Biochemist: A glutamate sits on a short strand at this site, with two lysines right after it. What protein is it in?

Structural biologist: A DUF3253 domain-containing protein from Acidisoma, which is our target. The site also takes in a leucine-bearing helix and nearby loops. Every structure and binding effect we discuss is computed, not measured.

Biochemist: The target sequence is: MDELNGQVEATETAADAGAEKKLNSYEAAILLMVAKTEGGKSITPADVAMSLSENWRPVLHHVRAAARRLAEQGLIEILRHGKPVEPAAMKGVIRLRLKQSS

The starting binder, a nanobody, is: EVQLQASGGGLVQPGGSLRLSCAASGIIGTIVIWSWYRQAPGKQREVVATIVDDGRISYQDSVEGRFTISRDMAKNTVYLQMNSLKPEDTAVYFCNAVIRGDPVTLYWGQGTQVTVSS

Numbering runs sequentially along each chain, with no antibody scheme. In the first trial, do the binder swaps Ile33Gln, Ser58Met and Val104Gln leave binding better or worse?

Structural biologist: Worse, by prediction, with no reliable pose. Originally, binder Ile33 in CDR1 rests on target Leu31 and Ala35, and binder Val104 in CDR3 on target Leu23 and Ala28, while binder Ser58 is peripheral. Polar glutamines probably suit those greasy surfaces poorly, though no single swap can be blamed.

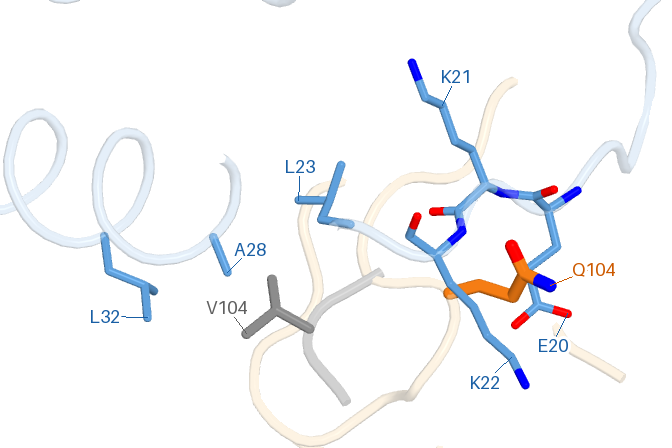
Val104Gln overlaid on the starting pose near target Leu23 and Ala28, with the old side chain gray, the new one orange and target residues blue. The close-ups each come from a single predicted structure, whose polar contacts are dashed; the text counts only contacts that most of the models share.

Biochemist: Is the Pro103Ile, Tyr107Ser variant predicted to be the better binder?

Structural biologist: Yes, predicted far better, and it becomes the current lead. In CDR3, isoleucine meets target Lys22 as proline does, while serine largely gives up tyrosine's hydrogen bond and packing with target Glu20. Binder Thr105 now hydrogen-bonds to that glutamate, and binder Val2 lies against it. Removing the ring may make room for them, but the swaps aren't separated here.

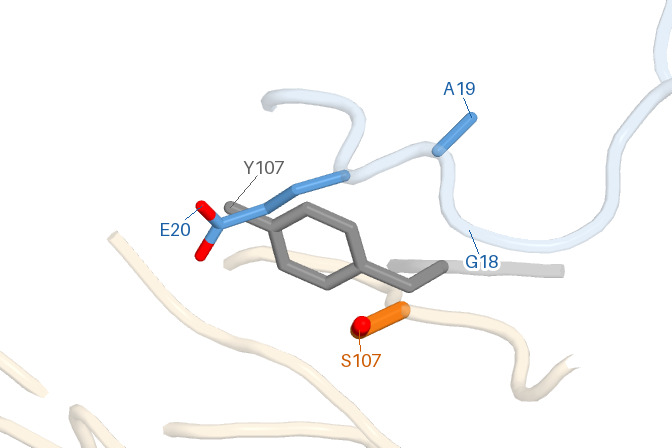
Tyr107Ser beside target Gly18, Ala19 and Glu20.

Biochemist: Val104Pro: keep or toss, binding-wise?

Structural biologist: Toss; predicted binding worsens sharply, and no dependable pose emerges. Binder Val104 makes a backbone hydrogen bond with target Leu23 and touches target Ala28 and Leu32. Proline lacks an amide hydrogen and restricts the backbone, so it probably disrupts that pairing.

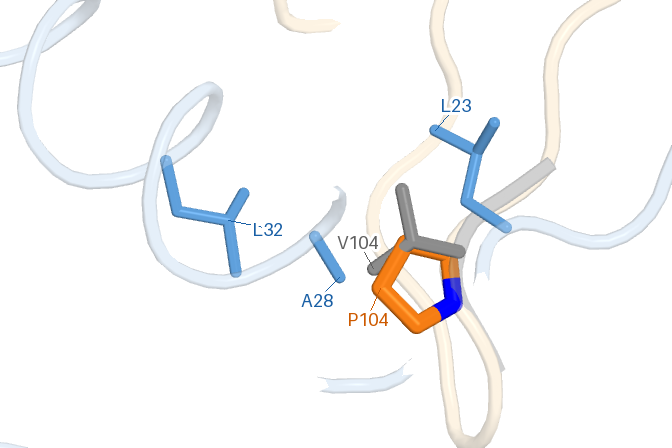
Val104Pro overlaid on the earlier pose, with target Leu23, Ala28 and Leu32.

Biochemist: What is the expected affinity change for Ser58Ala?

Structural biologist: A large predicted decrease. This CDR2 serine only grazes target Lys99 and Gln100, and alanine still grazes the latter. Elsewhere, binder Val98 loses target Leu31, while binder Arg56 gains packing against target Thr37. These contacts don't readily explain so large a drop.

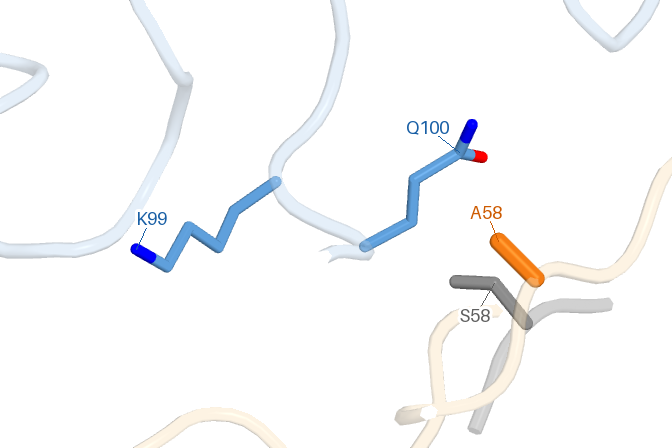
Ser58Ala near target Lys99 and Gln100.

Biochemist: Tell me whether Leu106Trp binds better or worse than the current lead.

Structural biologist: Far worse, as modelled. Binder Leu106 pairs its backbone with target Lys21 and tucks its side chain against target Leu23 and Leu75. The variant cannot be placed with confidence; my inference is that the indole is too bulky for that space.

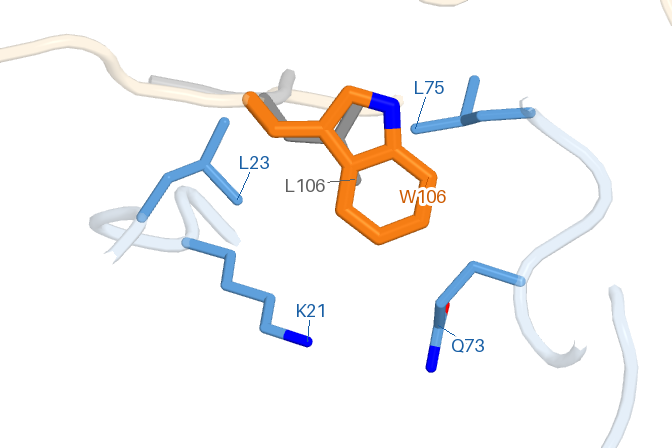
Leu106Trp among target Lys21, Leu23, Gln73 and Leu75.

Biochemist: Are Asn96Trp, Arg100Leu and Ser107Trp together predicted to make a better binder?

Structural biologist: No, predicted much worse, with no trustworthy pose. In the current lead's CDR3, Asn96 skims target Leu75, Arg100 leans on target Leu32, and Ser107 skims target Ala19 and Glu20. Two tryptophans may crowd the interface, though losing the arginine could matter too.

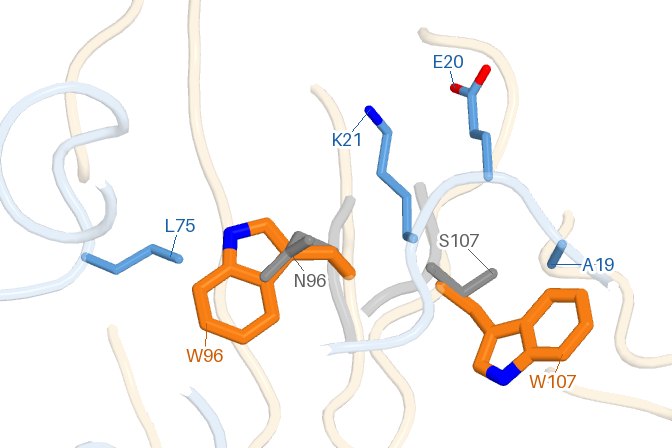
Ser107Trp and Asn96Trp with target Ala19, Glu20, Lys21 and Leu75.

Biochemist: Arg100Tyr on its own: keep or toss?

Structural biologist: Toss; computed binding worsens. The swap removes a positive charge near target Lys36, which looks attractive, but tyrosine gives up the contact with target Leu32 and finds no lasting replacement. The binder shifts, gaining some contacts along the helix while its Tyr37 loses target Gly74 and its Val98 loses target Leu31. Arginine's flexible stem may be worth more than its charge costs.

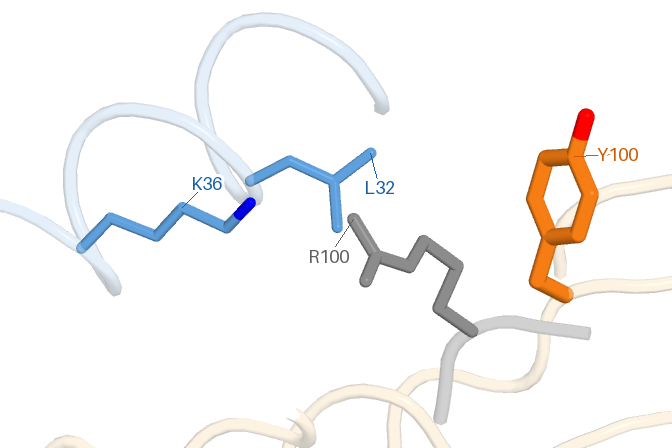
Arg100Tyr near target Leu32 and Lys36.

Biochemist: How is affinity expected to change with Val104Glu?

Structural biologist: A steep fall is predicted, and the pose is uncertain. The binder's valine sits against target Ala28 and Leu32, where a carboxylate would probably be costly to bury. Valine also favors the extended backbone that pairs with target Leu23.

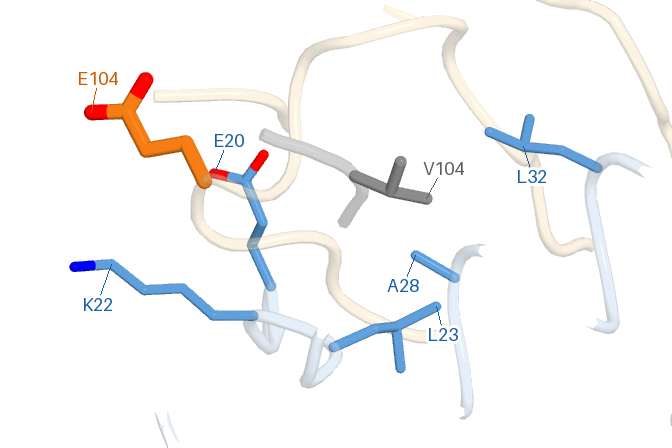
Val104Glu overlaid on the earlier pose, near target Leu23, Ala28 and Leu32.

Biochemist: Do Asp54Thr and Arg56Pro leave binding better or worse?

Structural biologist: Much worse in the prediction, which gives no convincing pose. In the binder's CDR2, Asp54 hardly reaches target Ala35, but Arg56 hydrogen-bonds to the backbone of target Ala35 and Thr37 and lies against target Glu38. Proline cannot donate those bonds, making it the likelier culprit, though that is unproven.

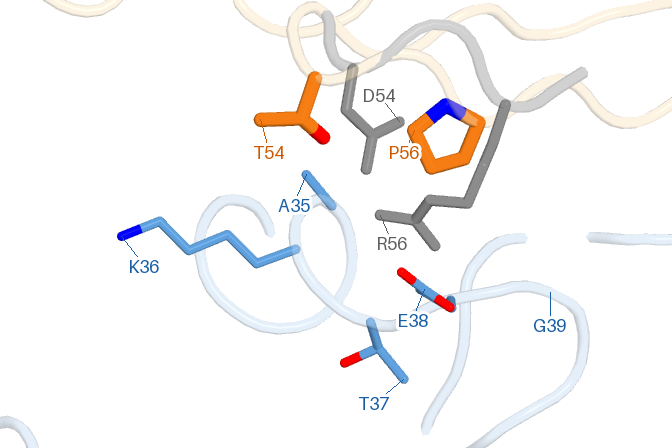
Arg56Pro and Asp54Thr beside the target stretch from Ala35 to Gly39.

Biochemist: Is the Val32Phe, Thr105Asn, Ser107Lys variant predicted to bind better?

Structural biologist: No, predicted far worse. Binder Val32 touches target Leu32, and binder Thr105 lies along target Glu20, Lys21 and Lys22. A lysine at binder position 107 could in principle pair with that glutamate, but no reliable pose supports this. Phenylalanine's bulk or the loss of strand-friendly threonine might be responsible.

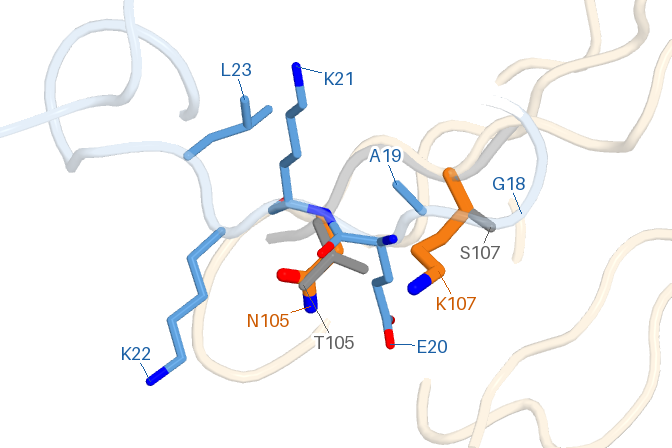
Thr105Asn and Ser107Lys overlaid on the earlier pose, along target Gly18 to Leu23.

Biochemist: Val52Asn, Ile103Pro and Ser107Tyr: keep or toss?

Structural biologist: Toss; modelled binding worsens greatly. This restores the starting CDR3 and adds a CDR2 asparagine that only brushes target Ala35 and Lys36. Tyrosine returns to target Glu20, binder Val2 loses that residue, and the pose shifts, parting binder Tyr37 from target Gly74. That fits the earlier gain from the reverse swaps, although the asparagine may contribute.

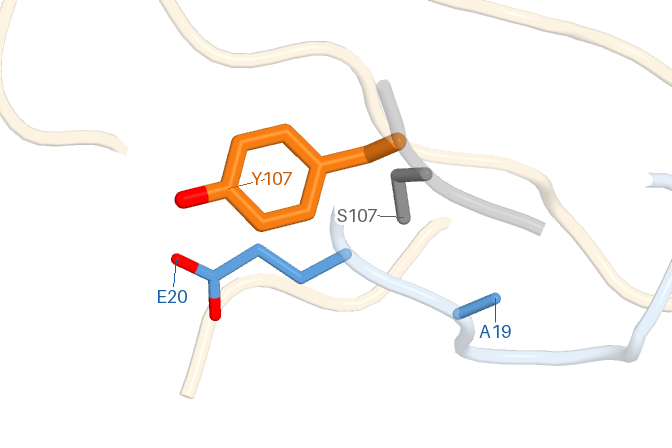
Ser107Tyr beside target Ala19 and Glu20.

Biochemist: What affinity change is expected for Thr105Ile?

Structural biologist: A predicted increase, so it joins the current lead. Isoleucine keeps the packing against target Glu20 but loses threonine's hydrogen bond to it and the contacts with target Lys21 and Lys22. In the binder's framework, Arg45 gains a hydrogen bond to target Gln73's backbone, and Gln60 meets target Ser101. A beta-branched shape may matter more here than a hydroxyl.

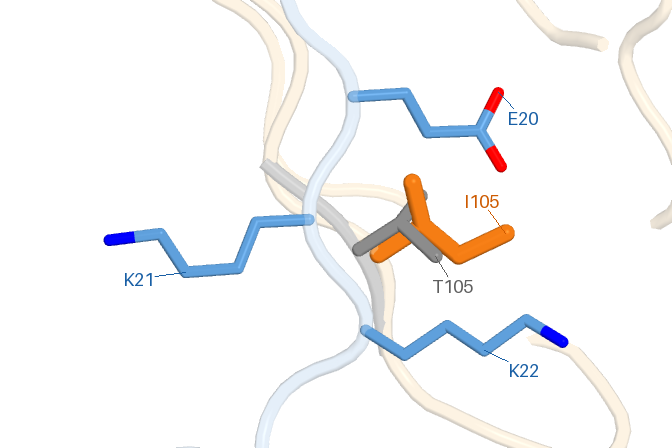
Thr105Ile with target Glu20, Lys21 and Lys22.

Biochemist: Tell me whether Leu106Trp with Ser107Tyr leaves binding better or worse.

Structural biologist: Far worse, computationally, and without a credible pose. The binder's leucine fits against target Leu23 and Leu75, and its serine just reaches target Ala19 and Glu20. Both replacements appear in earlier losing variants, and two large rings plausibly crowd the strand pairing.

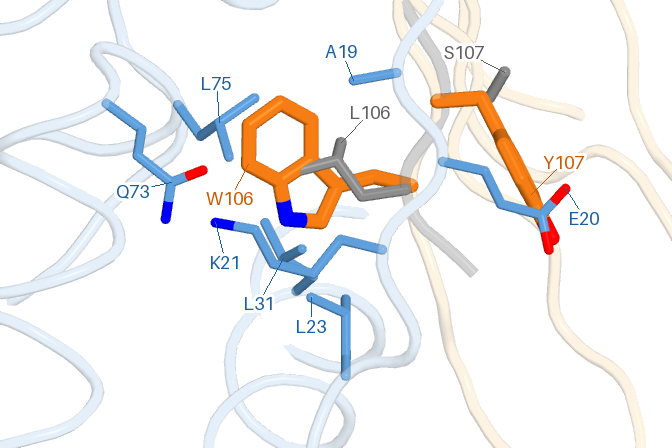
Leu106Trp and Ser107Tyr overlaid on the earlier pose, near target Glu20, Leu23 and Leu75.

Biochemist: Is a variant with Arg56Lys, Val104Ile and Ser107Pro predicted to be better?

Structural biologist: No, predicted much worse, with its placement unresolved. Binder Arg56 currently bonds to the backbone of target Val34 and Thr37, which lysine may not bridge. Isoleucine adds bulk where valine meets target Leu23 and Ala28, and proline could distort the binder's strand beside target Glu20. This trial cannot separate those possibilities.

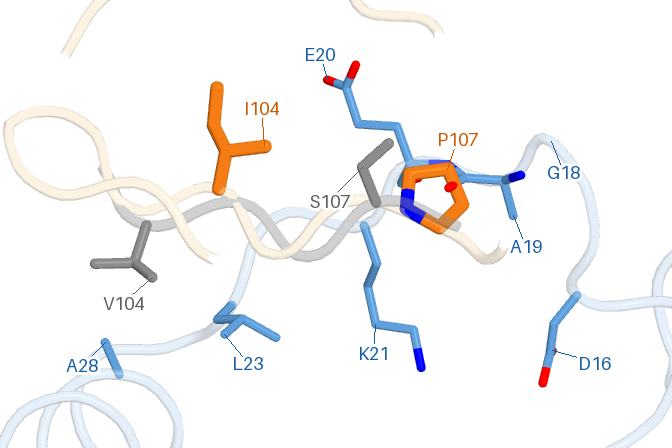
Val104Ile and Ser107Pro overlaid on the earlier pose, near target Ala19, Glu20, Leu23 and Ala28.

Biochemist: Asp54Gly: keep or toss?

Structural biologist: Keep; predicted binding improves, and this is now the current lead. Neither residue holds a contact with the target, so the effect looks indirect. Binder Val32 gains packing with target Leu32, and binder Arg56 with target Gly39. Glycine may let the CDR2 turn settle more comfortably.

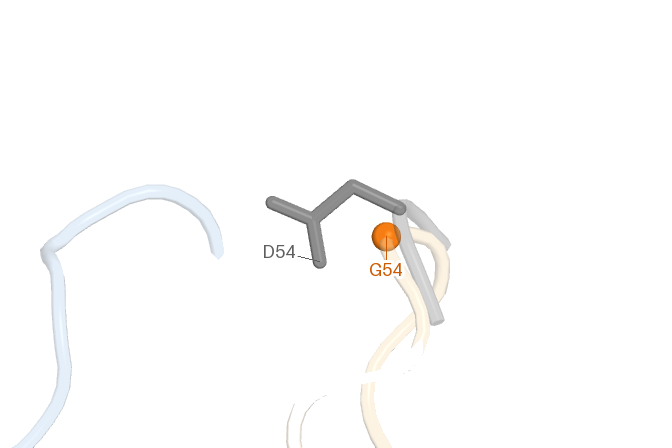
Asp54Gly, with no target residue close enough to be drawn.

Biochemist: What is the expected affinity change with Arg56Trp, Ile105Gln and Ser107Val?

Structural biologist: A decrease is expected. Tryptophan spreads over target Gly39, Gly40, Leu98 and Gln100, but loses arginine's backbone bonds to target Val34 and Thr37. Glutamine adds a hydrogen bond to target Glu20, and valine packs there too. The new contacts apparently don't repay the loss of arginine, isoleucine or serine.

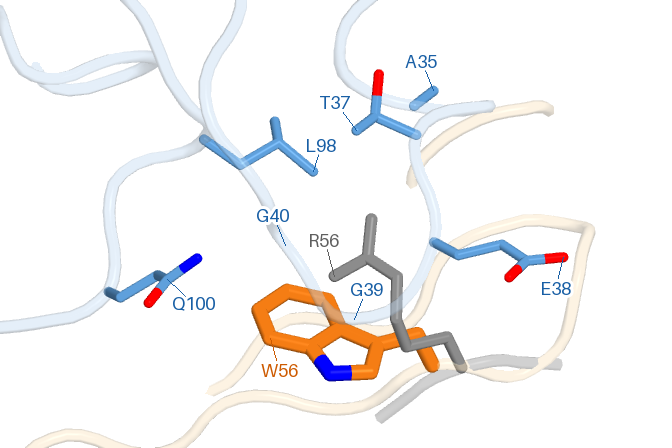
Arg56Trp near target Thr37, Gly39, Gly40, Leu98 and Gln100.

Biochemist: Does Ile103Ser leave binding better or worse?

Structural biologist: Neither; predicted binding looks about equal, and the current lead keeps its isoleucine. That side chain rests on target Lys22, whereas serine scarcely reaches it, suggesting this contact contributes little.

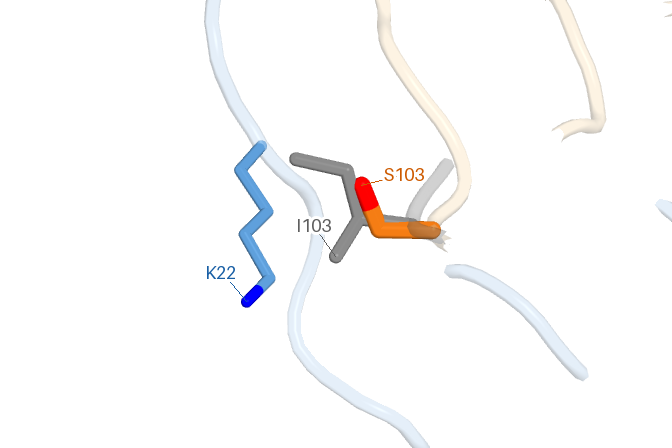
Ile103Ser beside target Lys22, with the earlier binder overlaid on the new pose.

Biochemist: Is the Leu106Ser variant predicted to be the better binder?

Structural biologist: No, predicted far worse. Serine retains the backbone bond with target Lys21 and some contact with target Leu23, but no longer reaches target Leu75. Binder Ile105 picks up target Lys21 and Lys22, evidently without compensating. With tryptophan also losing, this spot seems to need a medium-sized hydrophobic side chain.

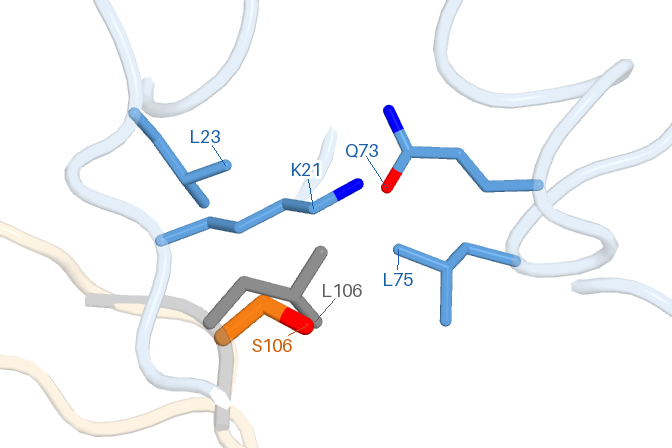
Leu106Ser among target Lys21, Leu23, Gln73 and Leu75.

Biochemist: Ser58Thr, Arg100Lys and Ile103Ser: keep or toss?

Structural biologist: Keep; computed binding improves, and all three enter the current lead. Threonine brushes target Gln100, lysine preserves arginine's contact with target Leu32, and serine here packs against target Lys22. Binder Val2, Glu46 and Val47 gain contacts with target Glu20, Ser102 and Gln100, respectively. Ile103Ser alone is neutral, so the gain probably involves the other swaps or the combination.

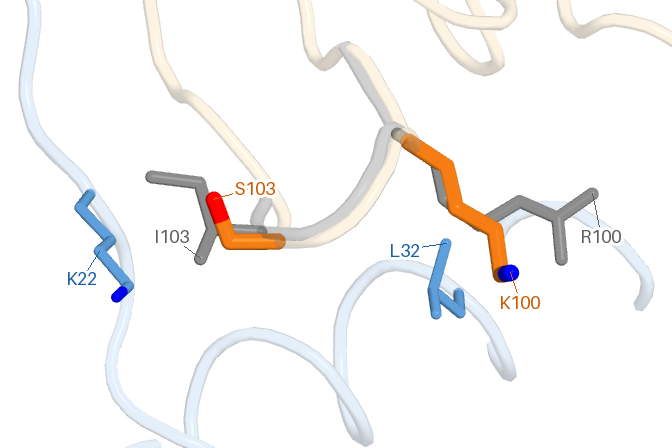
Arg100Lys and Ile103Ser with target Lys22 and Leu32.

Biochemist: Which design comes out best overall?

Structural biologist: That one, carrying Asp54Gly, Ser58Thr, Arg100Lys, Pro103Ser, Thr105Ile and Tyr107Ser. It is predicted to bind far better than the start, with a confidently modelled interface. Its sequence is: EVQLQASGGGLVQPGGSLRLSCAASGIIGTIVIWSWYRQAPGKQREVVATIVDGGRITYQDSVEGRFTISRDMAKNTVYLQMNSLKPEDTAVYFCNAVIKGDSVILSWGQGTQVTVSS

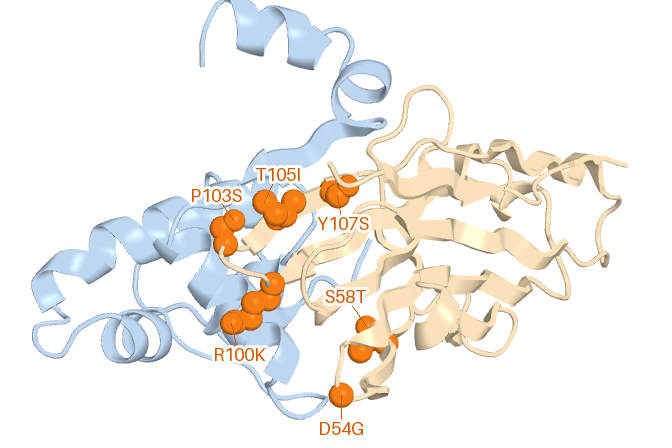
The whole final complex, target pale blue and binder pale orange, with side chains that differ from the start as orange spheres.

Biochemist: So what does this target want from a binder?

Structural biologist: The predictions favor an extended CDR3 that pairs backbone to backbone with the target: binder Val104 with target Leu23, and binder Leu106 with target Lys21, continued by framework Trp108 with target Gly18 and Ala19. On the binder, they favor compact valine at 104, leucine at 106 to reach target Leu75, and isoleucine at 105 with a small serine at 107 beside target Glu20. Position 103 accepts isoleucine or serine.

Along the helix, binder Val32, Ile33, Val52 and Val98 cover target Leu31, Leu32 and Ala35, helped by a flexible lysine or arginine at binder position 100. In CDR2, the preference is for Arg56 bonding to the target's backbone, glycine at 54, and serine or threonine at 58. Framework Tyr37 bonds to target Gly74, and framework Arg45 forms a salt bridge with target Asp16.

The predictions argue against proline or charge at binder position 104, a much larger or smaller residue at 106, tyrosine at 100 and alanine at 58. Replacing binder Arg56 or putting an aromatic ring at 107 also looks unfavorable, though that evidence comes only from combined swaps.